# Side-chain swaps in a nanobody against a Dovyalis caffra cystatin

A loop tryptophan stands out in the site studied here, on a cystatin domain-containing protein from Dovyalis caffra. Around it, loops and strands mix hydrophobic and charged side chains. Binding was never measured; all structures and outcomes were computed predictions.

Target: MTVMMVDAVLPGWTPIEDLKDKHVVDIANFAITEYNKEAQAKLELDCVVKGDSLQVKTGALYRLVLAVKEEPDKKYVTGVYESLNNFKTLVYFDPDEVN

Starting nanobody: EVQLLESGGGLVQAGDSLRLSCAASGRTLSILLMGWFRQAPGKEREFVAAINWYDGNTYYADSVKGRFTISRDNAKNTVYLQMNSLKPEDTAIYYCAARLLSSYSNTLIPSADWYWGQGTQVTVSS

Predicted structure:
């Protein structure tokens, strides 16, 4: 079956061990700042609940689950791309409605 | 959400070439992978080729390596599949597919984790 021959194509995501790391928190705050601008919202980071990263040739991709102070029972999921020059792009920021 | 618009399918003879195109619109910054699957009559949908949106790395099924080339045009949010040396066994409906960054799966198995185009028929006669 050809499925096994293609399953080795992409690297897996690496869990972020230190969720309080300054760079991880900076990524989370970047995402919230960009979301607040776009949605005209006032979210504040409470903590990063979990996340993982993927290294690519052009930089790094981060996927984070965030808790915010304004909505203690609600989580957000966000994806951020950071280039090798540390330029950051918000890829997505959505309520974590499935999980 | 992401929308995918395919073009370029048709009827050709063995040995001919075809070029498929797929344009993405909507939340295209969320795309991690974009590429092609195919489904022959009576068979399961199978992976053909994909390209990583961020670094341009390409991936191919063994059955098409050396004959098919995937490429992208970032300015147009479009991927191309150049299919050379076509064989009758390449006959299938070819589906453009996109995998979003938010997907946790790293496999190339067809699933609901992909956004799918409508498909374009490629028929290769002997």
């Amino acid at each position: 079956m050809t499925v096994m021959m293609v399953d080795a194509v992409l690297p897996g995501w690496t869990p972020i061990e230190d969720l309080k790391d300054k760079h991880v928190v900076d990524i989370a705050n970047f995402a919230i700042t960009e979301y607040n601008k776009e949605a005209q919202a006032k979210l504040e980071l409470d903590c990063v609940v979990k996340g993982d990263s993927l290294q690519v040739k052009t930089g790094a991709l981060y996927r984070l689950v965030l808790a915010v102070k304004e909505e203690p029972d609600k989580k957000y999921v966000t994806g951020v791309y950071e280039s090798l020059n540390n330029f950051k792009t918000l890829v997505y920021f959505d309520p974590d409605e499935v999980n | 959400e992401v929308q995918l618009l395919e073009s370029g399918g048709g009827l050709v003879q063995a040995g001919d070439s075809l070029r498929l195109s797929c344009a993405a619109s909507g939340r295209t910054l969320s795309i991690l992978l974009m590429g092609w699957f195919r489904q022959a009559p009576g068979k399961e949908r199978e992976f053909v080729a994909a390209i990583n949106w961020y670094d341009g790395n390409t991936y191919y099924a063994d059955s098409v390596k050396g004959r098919f080339t995937i490429s992208r045009d970032n300015a147009k949010n479009t991927v191309y599949l150049q299919m050379n040396s076509l064989k009758p066994e390449d006959t299938a409906i070819y589906y453009c597919a996109a995998r979003l960054l938010s997907s946790y799966s790293n496999t190339l198995i067809p699933s609901a984790d992909w956004y799918w185009g409508q498909g374009t028929q490629v028929t290769v006669s002997s």

Numbering runs sequentially along each chain, with no antibody scheme. Every swap was in the binder, and each mutant was built on and compared with the baseline, the best design so far.

## 1. D55S

Asp55 in CDR2 lay against target Val56 and Lys57, hydrogen-bonding to the lysine's backbone. In the D55S mutant, the predicted hold on the target was weaker. No reliable pose emerged; serine may have been too short to replace that bond.

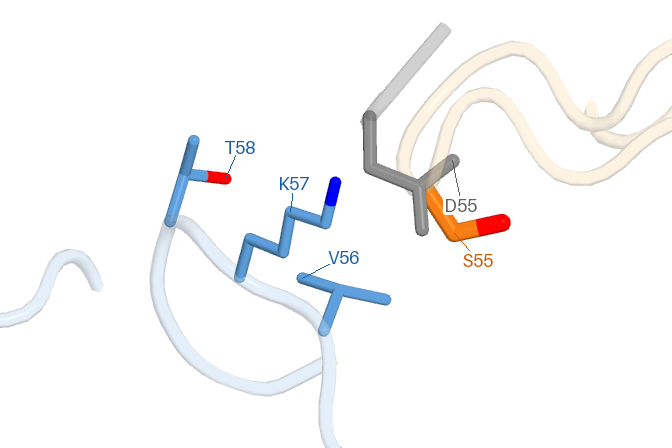
D55S near target Val56, Lys57 and Thr58, with the old side chain gray, the new one orange and target residues blue. In every panel, a dashed line is a polar contact in that particular model; only those that persist from model to model count as bonds in the text.

## 2. D55S+L101I

The same serine swap was paired with one at Leu101 in CDR3, which touched target Trp13, Leu61, Val91 and Tyr92 and bonded to Arg63 through its backbone. Predicted engagement faded. The pose was again uncertain, and since D55S alone did as much, isoleucine could not be judged.

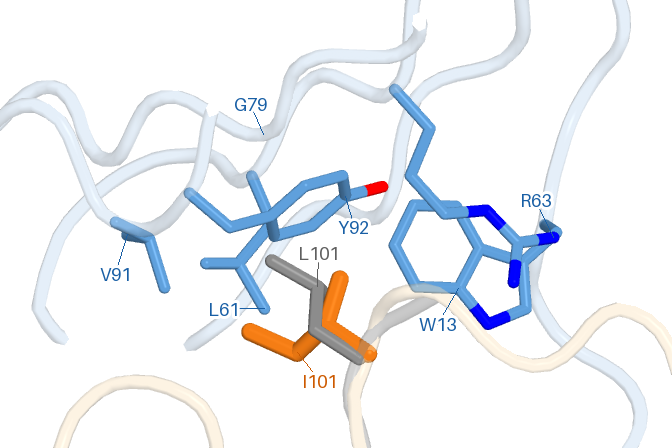
L101I among target Trp13, Leu61, Arg63, Val91 and Tyr92.

## 3. S102N+Y104L

In CDR3, Ser102 rested on target Tyr92, and Tyr104 on target Arg63. Per the model, the pair probably left affinity about unchanged. Asn102 kept the Tyr92 contact while Leu104 found no stable partner, suggesting the ring contributed little in this pose. The baseline stayed.

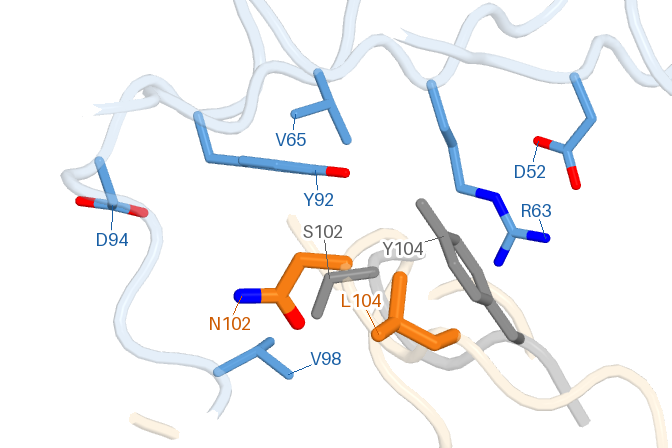
S102N+Y104L near target Arg63 and Tyr92.

## 4. N52F

Asn52 in CDR2 only grazed target Val56. With N52F, the predicted hold was far stronger. Phe52 reached target Pro11, Leu54 and Val56, and the binder's Asn106 gained a hydrogen bond to the Pro11 backbone. The ring probably covered a hydrophobic patch that small, polar asparagine had left open. This became the baseline.

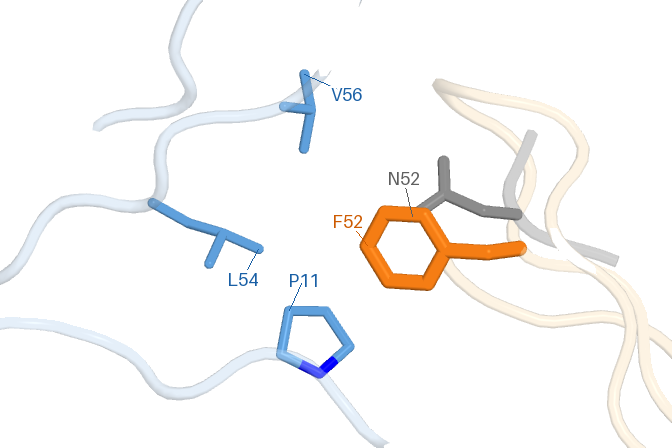
N52F with target Pro11, Leu54 and Val56.

## 5. N106L

Besides that new bond, Asn106 in CDR3 touched target Leu10. The N106L mutant's modelled engagement fell sharply. Leu106 leaned on Pro11, and the binder's Leu33 lost Leu10. Leucine's side chain cannot hydrogen-bond, which plausibly mattered beside this loop's exposed backbone.

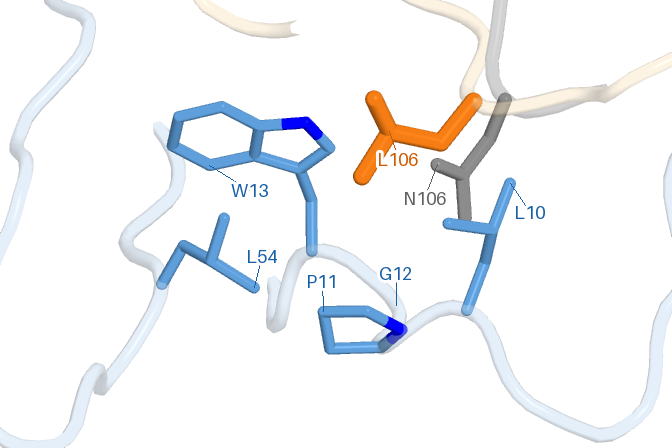
N106L beside target Leu10, Pro11 and Gly12.

## 6. L101V+S102Q

Leu101 sat among target Trp13, Leu61, Arg63, Gly79, Val91 and Tyr92, with Ser102 against Tyr92. Per the model, these swaps probably boosted affinity, and both entered the baseline.

Val101 shed Leu61 and Gly79 but kept the rest, including its backbone bond to Arg63; Gln102 stayed on Tyr92. Elsewhere in the binder, Ser30 gained a hydrogen bond to the target's Val91 backbone, while Phe52 lost target Leu54 and Asn57 lost its bond to target Lys57. Smaller valine may have seated the loop better, but neither swap was isolated.

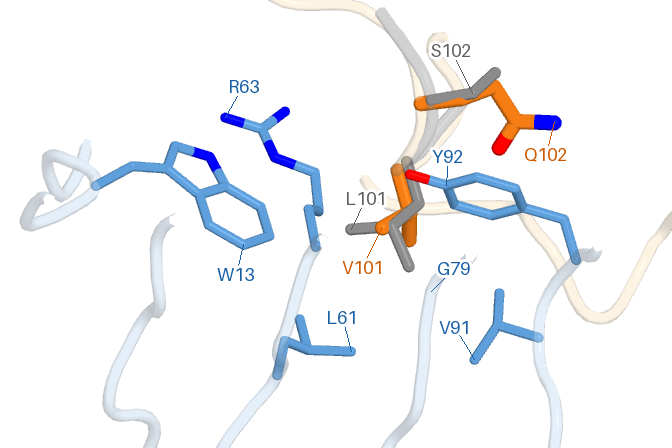
L101V+S102Q with target Trp13, Leu61, Arg63, Val91 and Tyr92.

## 7. S30A

Ser30 in CDR1 now hydrogen-bonded to the target's Val91 backbone. With S30A, the predicted hold was essentially unchanged. Alanine merely brushed Val91, so the bond was apparently dispensable. Serine was retained.

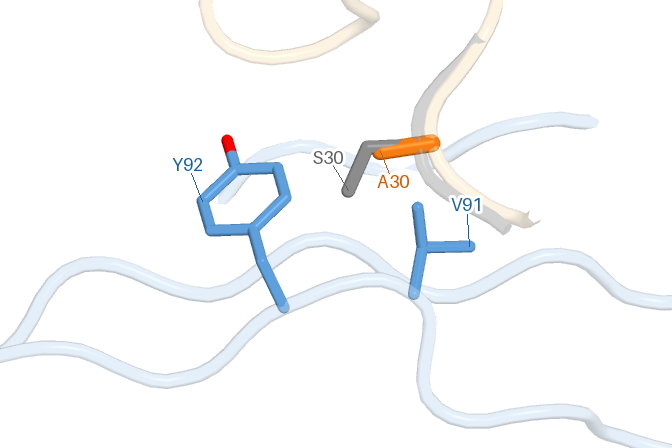
S30A near target Val91 and Tyr92.

## 8. Y104L

Tyr104 still lay against target Arg63. Swapped alone on this baseline, it gave a mutant whose computed engagement dropped steeply. Leu104 touched target Lys50, Gly51, Arg63 and Val65; the binder's Asn57 regained its bond and Ser30 lost its own. The contacts did not explain the drop. Since mutant 3 tolerated this swap, its cost seemed to depend on the surrounding sequence.

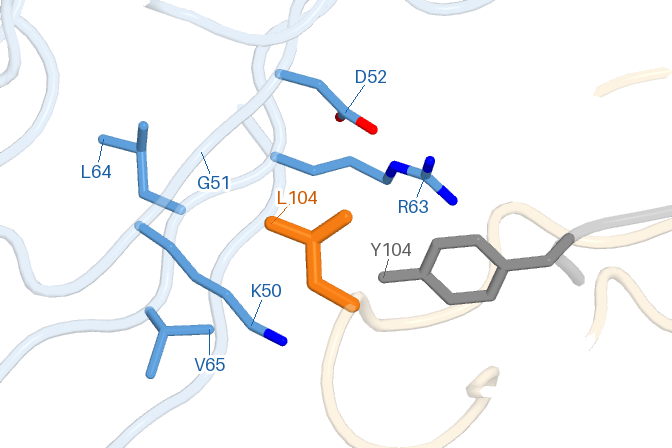
Y104L near target Lys50, Gly51, Arg63 and Val65, with the old binder laid onto the new pose.

## 9. S30N+Y54D

Ser30 bonded to target Val91. Tyr54 in CDR2 covered target Val56, Leu61 and Tyr81, with a backbone bond to Thr58. Per the model, the pair probably lowered affinity greatly. No dependable pose was found. Replacing a ring with a short acid on a hydrophobic surface was a likely cause, though S30N may have contributed.

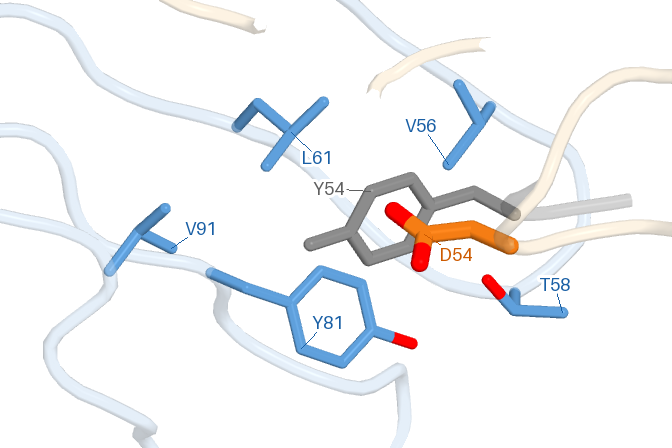
Y54D near target Val56, Thr58, Leu61 and Tyr81.

## 10. N57D+I109D

Asn57 in CDR2 scarcely reached target Lys57, and Ile109 in CDR3 had no lasting contact. In this mutant the predicted hold was stronger, and both swaps were carried forward.

Asp57 formed a salt bridge with target Lys57, while Asp109 stayed clear of the target. The binder's Asp55 regained its bond to the lysine's backbone, and Tyr54 left target Val56. In CDR3, Gln102 took over Ser103's backbone bond to target Arg63, and Tyr104 left that arginine to hydrogen-bond with the target's Pro11 backbone. Charge pairing was an attractive explanation, but the swaps were not separated.

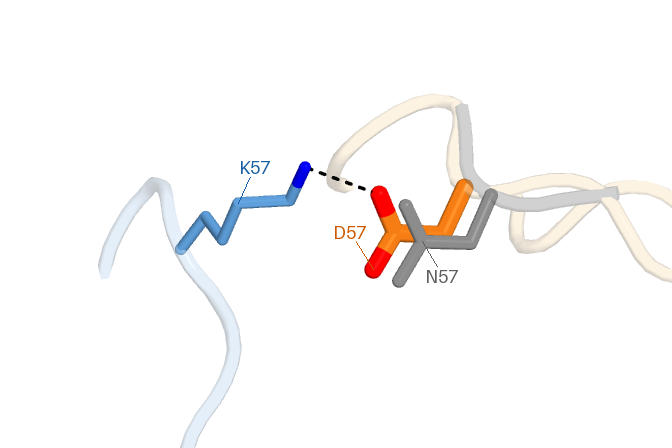
N57D beside target Lys57.

## 11. S30I+G56S

Ser30 now just skimmed target Val91 and Tyr92, and Gly56 in CDR2 had no steady partner. This mutant's predicted engagement declined. Ile30 pressed on Val91 and Ser56 stayed free, but the binder's Tyr104 lost its links to target Pro11 and Trp13. Either swap might have unsettled CDR3.

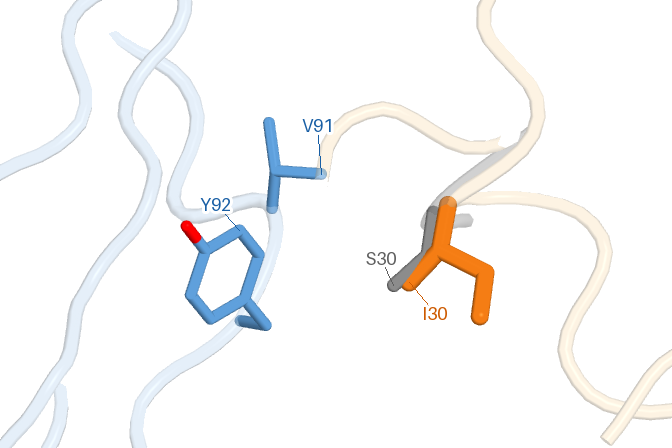
S30I near target Val91 and Tyr92.

## 12. S30I+N106S

Here the swap at lightly engaged Ser30 joined one at Asn106, which lay on target Leu10 and Gly12. Per the model, affinity probably fell. Ile30 met Val91 and Tyr92, while Ser106 hardly reached the target loop. The binder's Gln102 and Tyr104 lost their hydrogen bonds, a likely cost attributable to neither swap alone.

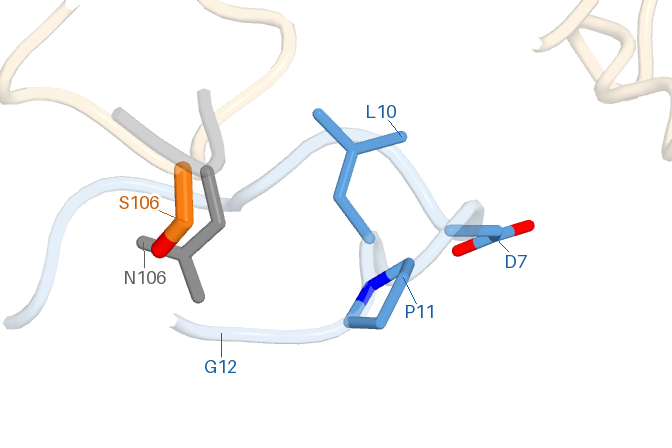
N106S beside target Leu10, Pro11 and Gly12.

## 13. R27D+Y59L

Arg27 in CDR1 formed a salt bridge with target Asp94, and Tyr59 in CDR2 covered target Val9 and Leu10. The mutant's predicted hold was weaker. Asp27 lost contact, Leu59 only grazed Leu10, and the pose shifted, returning Tyr104 to target Arg63. Repulsion between the acids, the missing ring, or both could have been responsible.

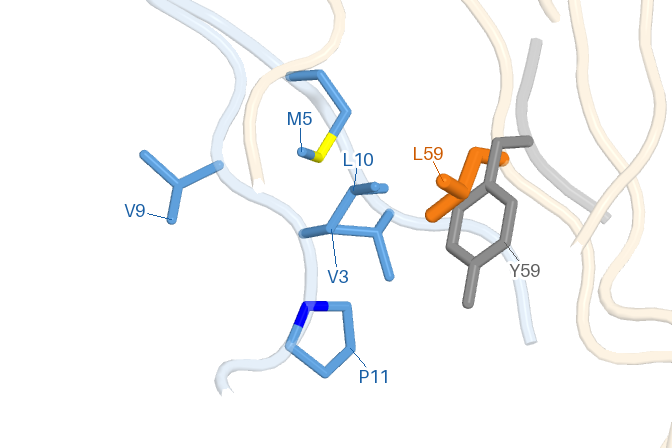
Y59L near target Val9, Leu10 and Pro11.

## 14. S30W+D55Q

Ser30 sat near target Val91 and Tyr92; Asp55 touched target Val56 and bonded to the Lys57 backbone. Modelled engagement fell heavily. No trustworthy pose remained. Tryptophan may have been too bulky, and glutamine, like serine earlier, removed an acid beside the lysine.

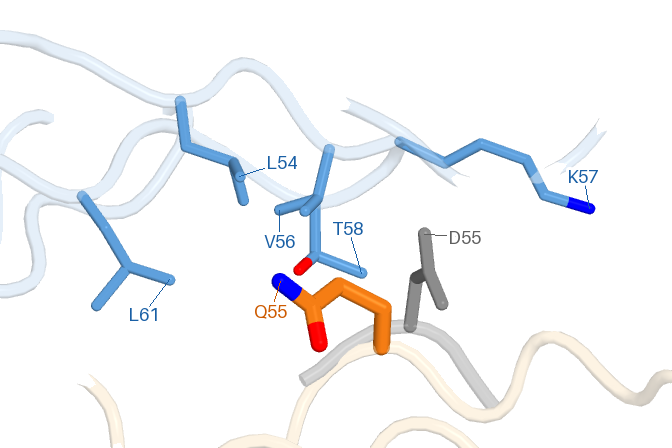
D55Q near target Val56, Lys57 and Thr58, with the mutant laid onto the earlier design's pose.

## 15. Y54R+Y59K

Tyr54 contacted target Thr58, Leu61 and Tyr81, while Tyr59 rested on target Val9 and Leu10. Per the model, the pair probably reduced affinity. Arg54 kept only Tyr81, Lys59 barely reached Val9, and CDR3 rearranged its bonds. Flexible, charged side chains seemed poor substitutes for rings on these largely hydrophobic patches.

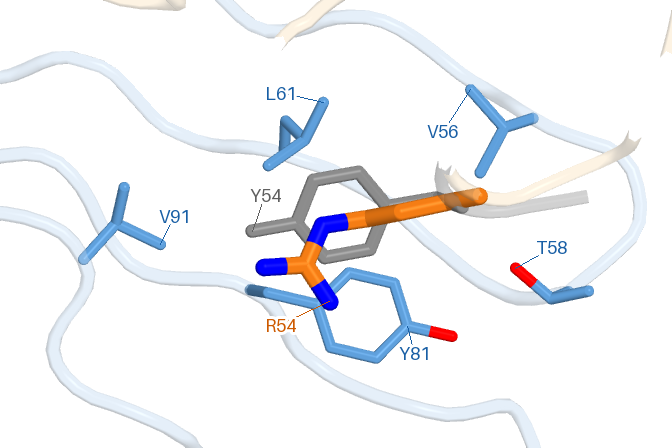
Y54R near target Thr58, Leu61 and Tyr81.

## 16. S30I

Ser30, at the fringe of target Val91 and Tyr92, was now swapped to isoleucine alone. The predicted hold weakened. Ile30 packed against both and the binder's Leu33 regained target Leu10, but Gln102 and Tyr104 lost their hydrogen bonds. Bulk here probably displaced CDR3, and may have sufficed to explain mutants 11 and 12.

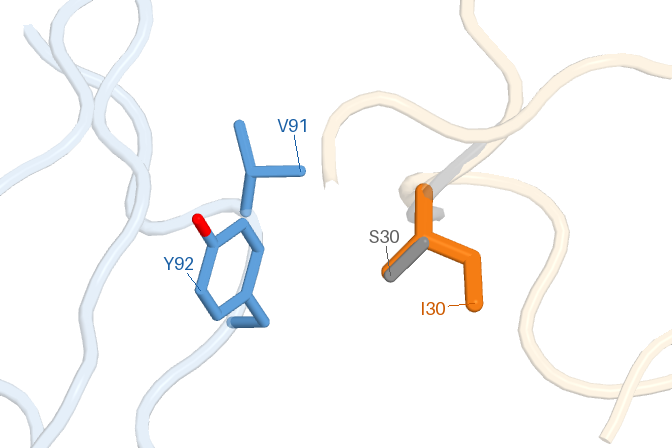
S30I with target Val91 and Tyr92.

## 17. D113N

Asp113 in CDR3 made no persistent target contact. The D113N mutant's predicted engagement remained about steady. Asparagine found no partner either, so this charge probably mattered little. The baseline stood.

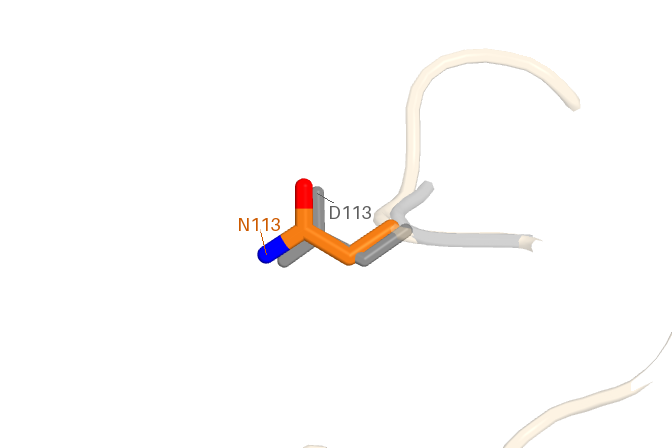
D113N, with no target residue close enough to draw.

## 18. Y59N+Y104F

Tyr59 covered target Val9 and Leu10. Tyr104 lay on target Trp13 and Leu54, hydrogen-bonding to the Pro11 backbone and, through its own backbone, to Trp13. Per the model, the pair probably lowered affinity. Asn59 just brushed Leu10. Phe104 touched Leu10 and Trp13 and made a backbone bond to Arg63, but lacked the hydroxyl for Pro11. The binder's Phe52 also lost Pro11 and Val56. Either tyrosine's loss could have mattered.

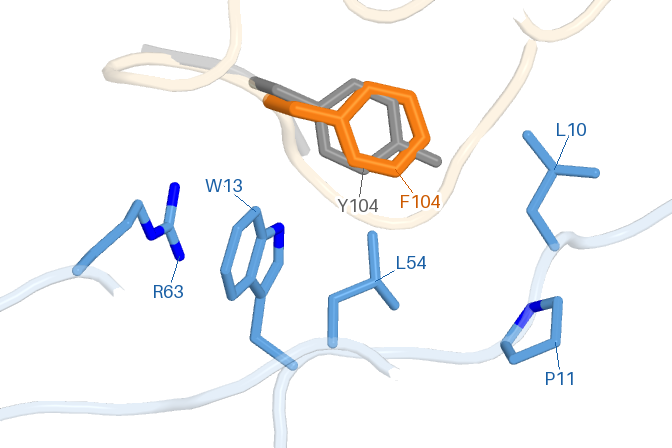
Y104F among target Leu10, Pro11, Trp13, Leu54 and Arg63.

## What this target wants

The best design was mutant 10, carrying N52F+N57D+L101V+S102Q+I109D. Its interface was confidently modelled, and its predicted binding far exceeded that of the starting nanobody.

Final nanobody: EVQLLESGGGLVQAGDSLRLSCAASGRTLSILLMGWFRQAPGKEREFVAAIFWYDGDTYYADSVKGRFTISRDNAKNTVYLQMNSLKPEDTAIYYCAARLVQSYSNTLDPSADWYWGQGTQVTVSS

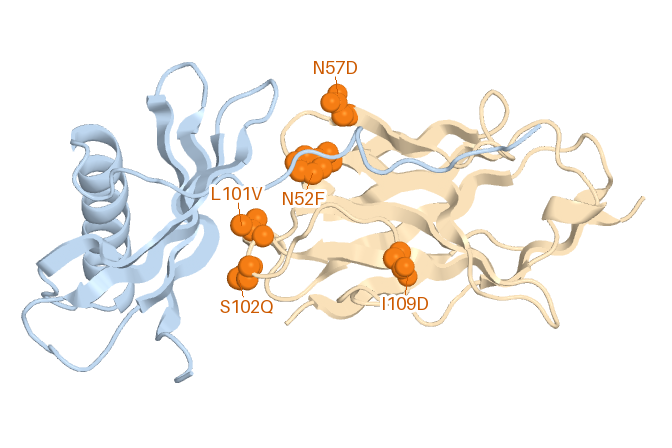
The final complex, with the target pale blue, the binder pale orange and side chains differing from the start as orange spheres.

The predictions favored aromatic rings on the target's hydrophobic patches. The clearest case was binder Phe52 on Pro11, Leu54 and Val56. Binder Tyr54 on Leu61 and Tyr81, and Tyr59 on Val9 and Leu10, also appeared useful, though they were only changed in pairs.

They also favored complementary charges: binder Asp55 and Asp57 beside target Lys57, and binder Arg27 opposite target Asp94. Only Asp55 was tested alone.

In CDR3, the preferred arrangement put compact Val101 among target Trp13, Leu61, Val91 and Tyr92, with the backbones of Val101 and Gln102 bonding to target Arg63. Along the target loop from Leu10 to Trp13, it kept the binder's hydrogen-bonding Tyr104, polar Asn106 and hydrophobic Leu108.

The predictions argued against leucine at binder position 106 or, on the improved scaffold, 104, against losing Asp55, and against bulk at position 30, where small serine or alanine fared alike and isoleucine's extra packing came with a weaker predicted hold.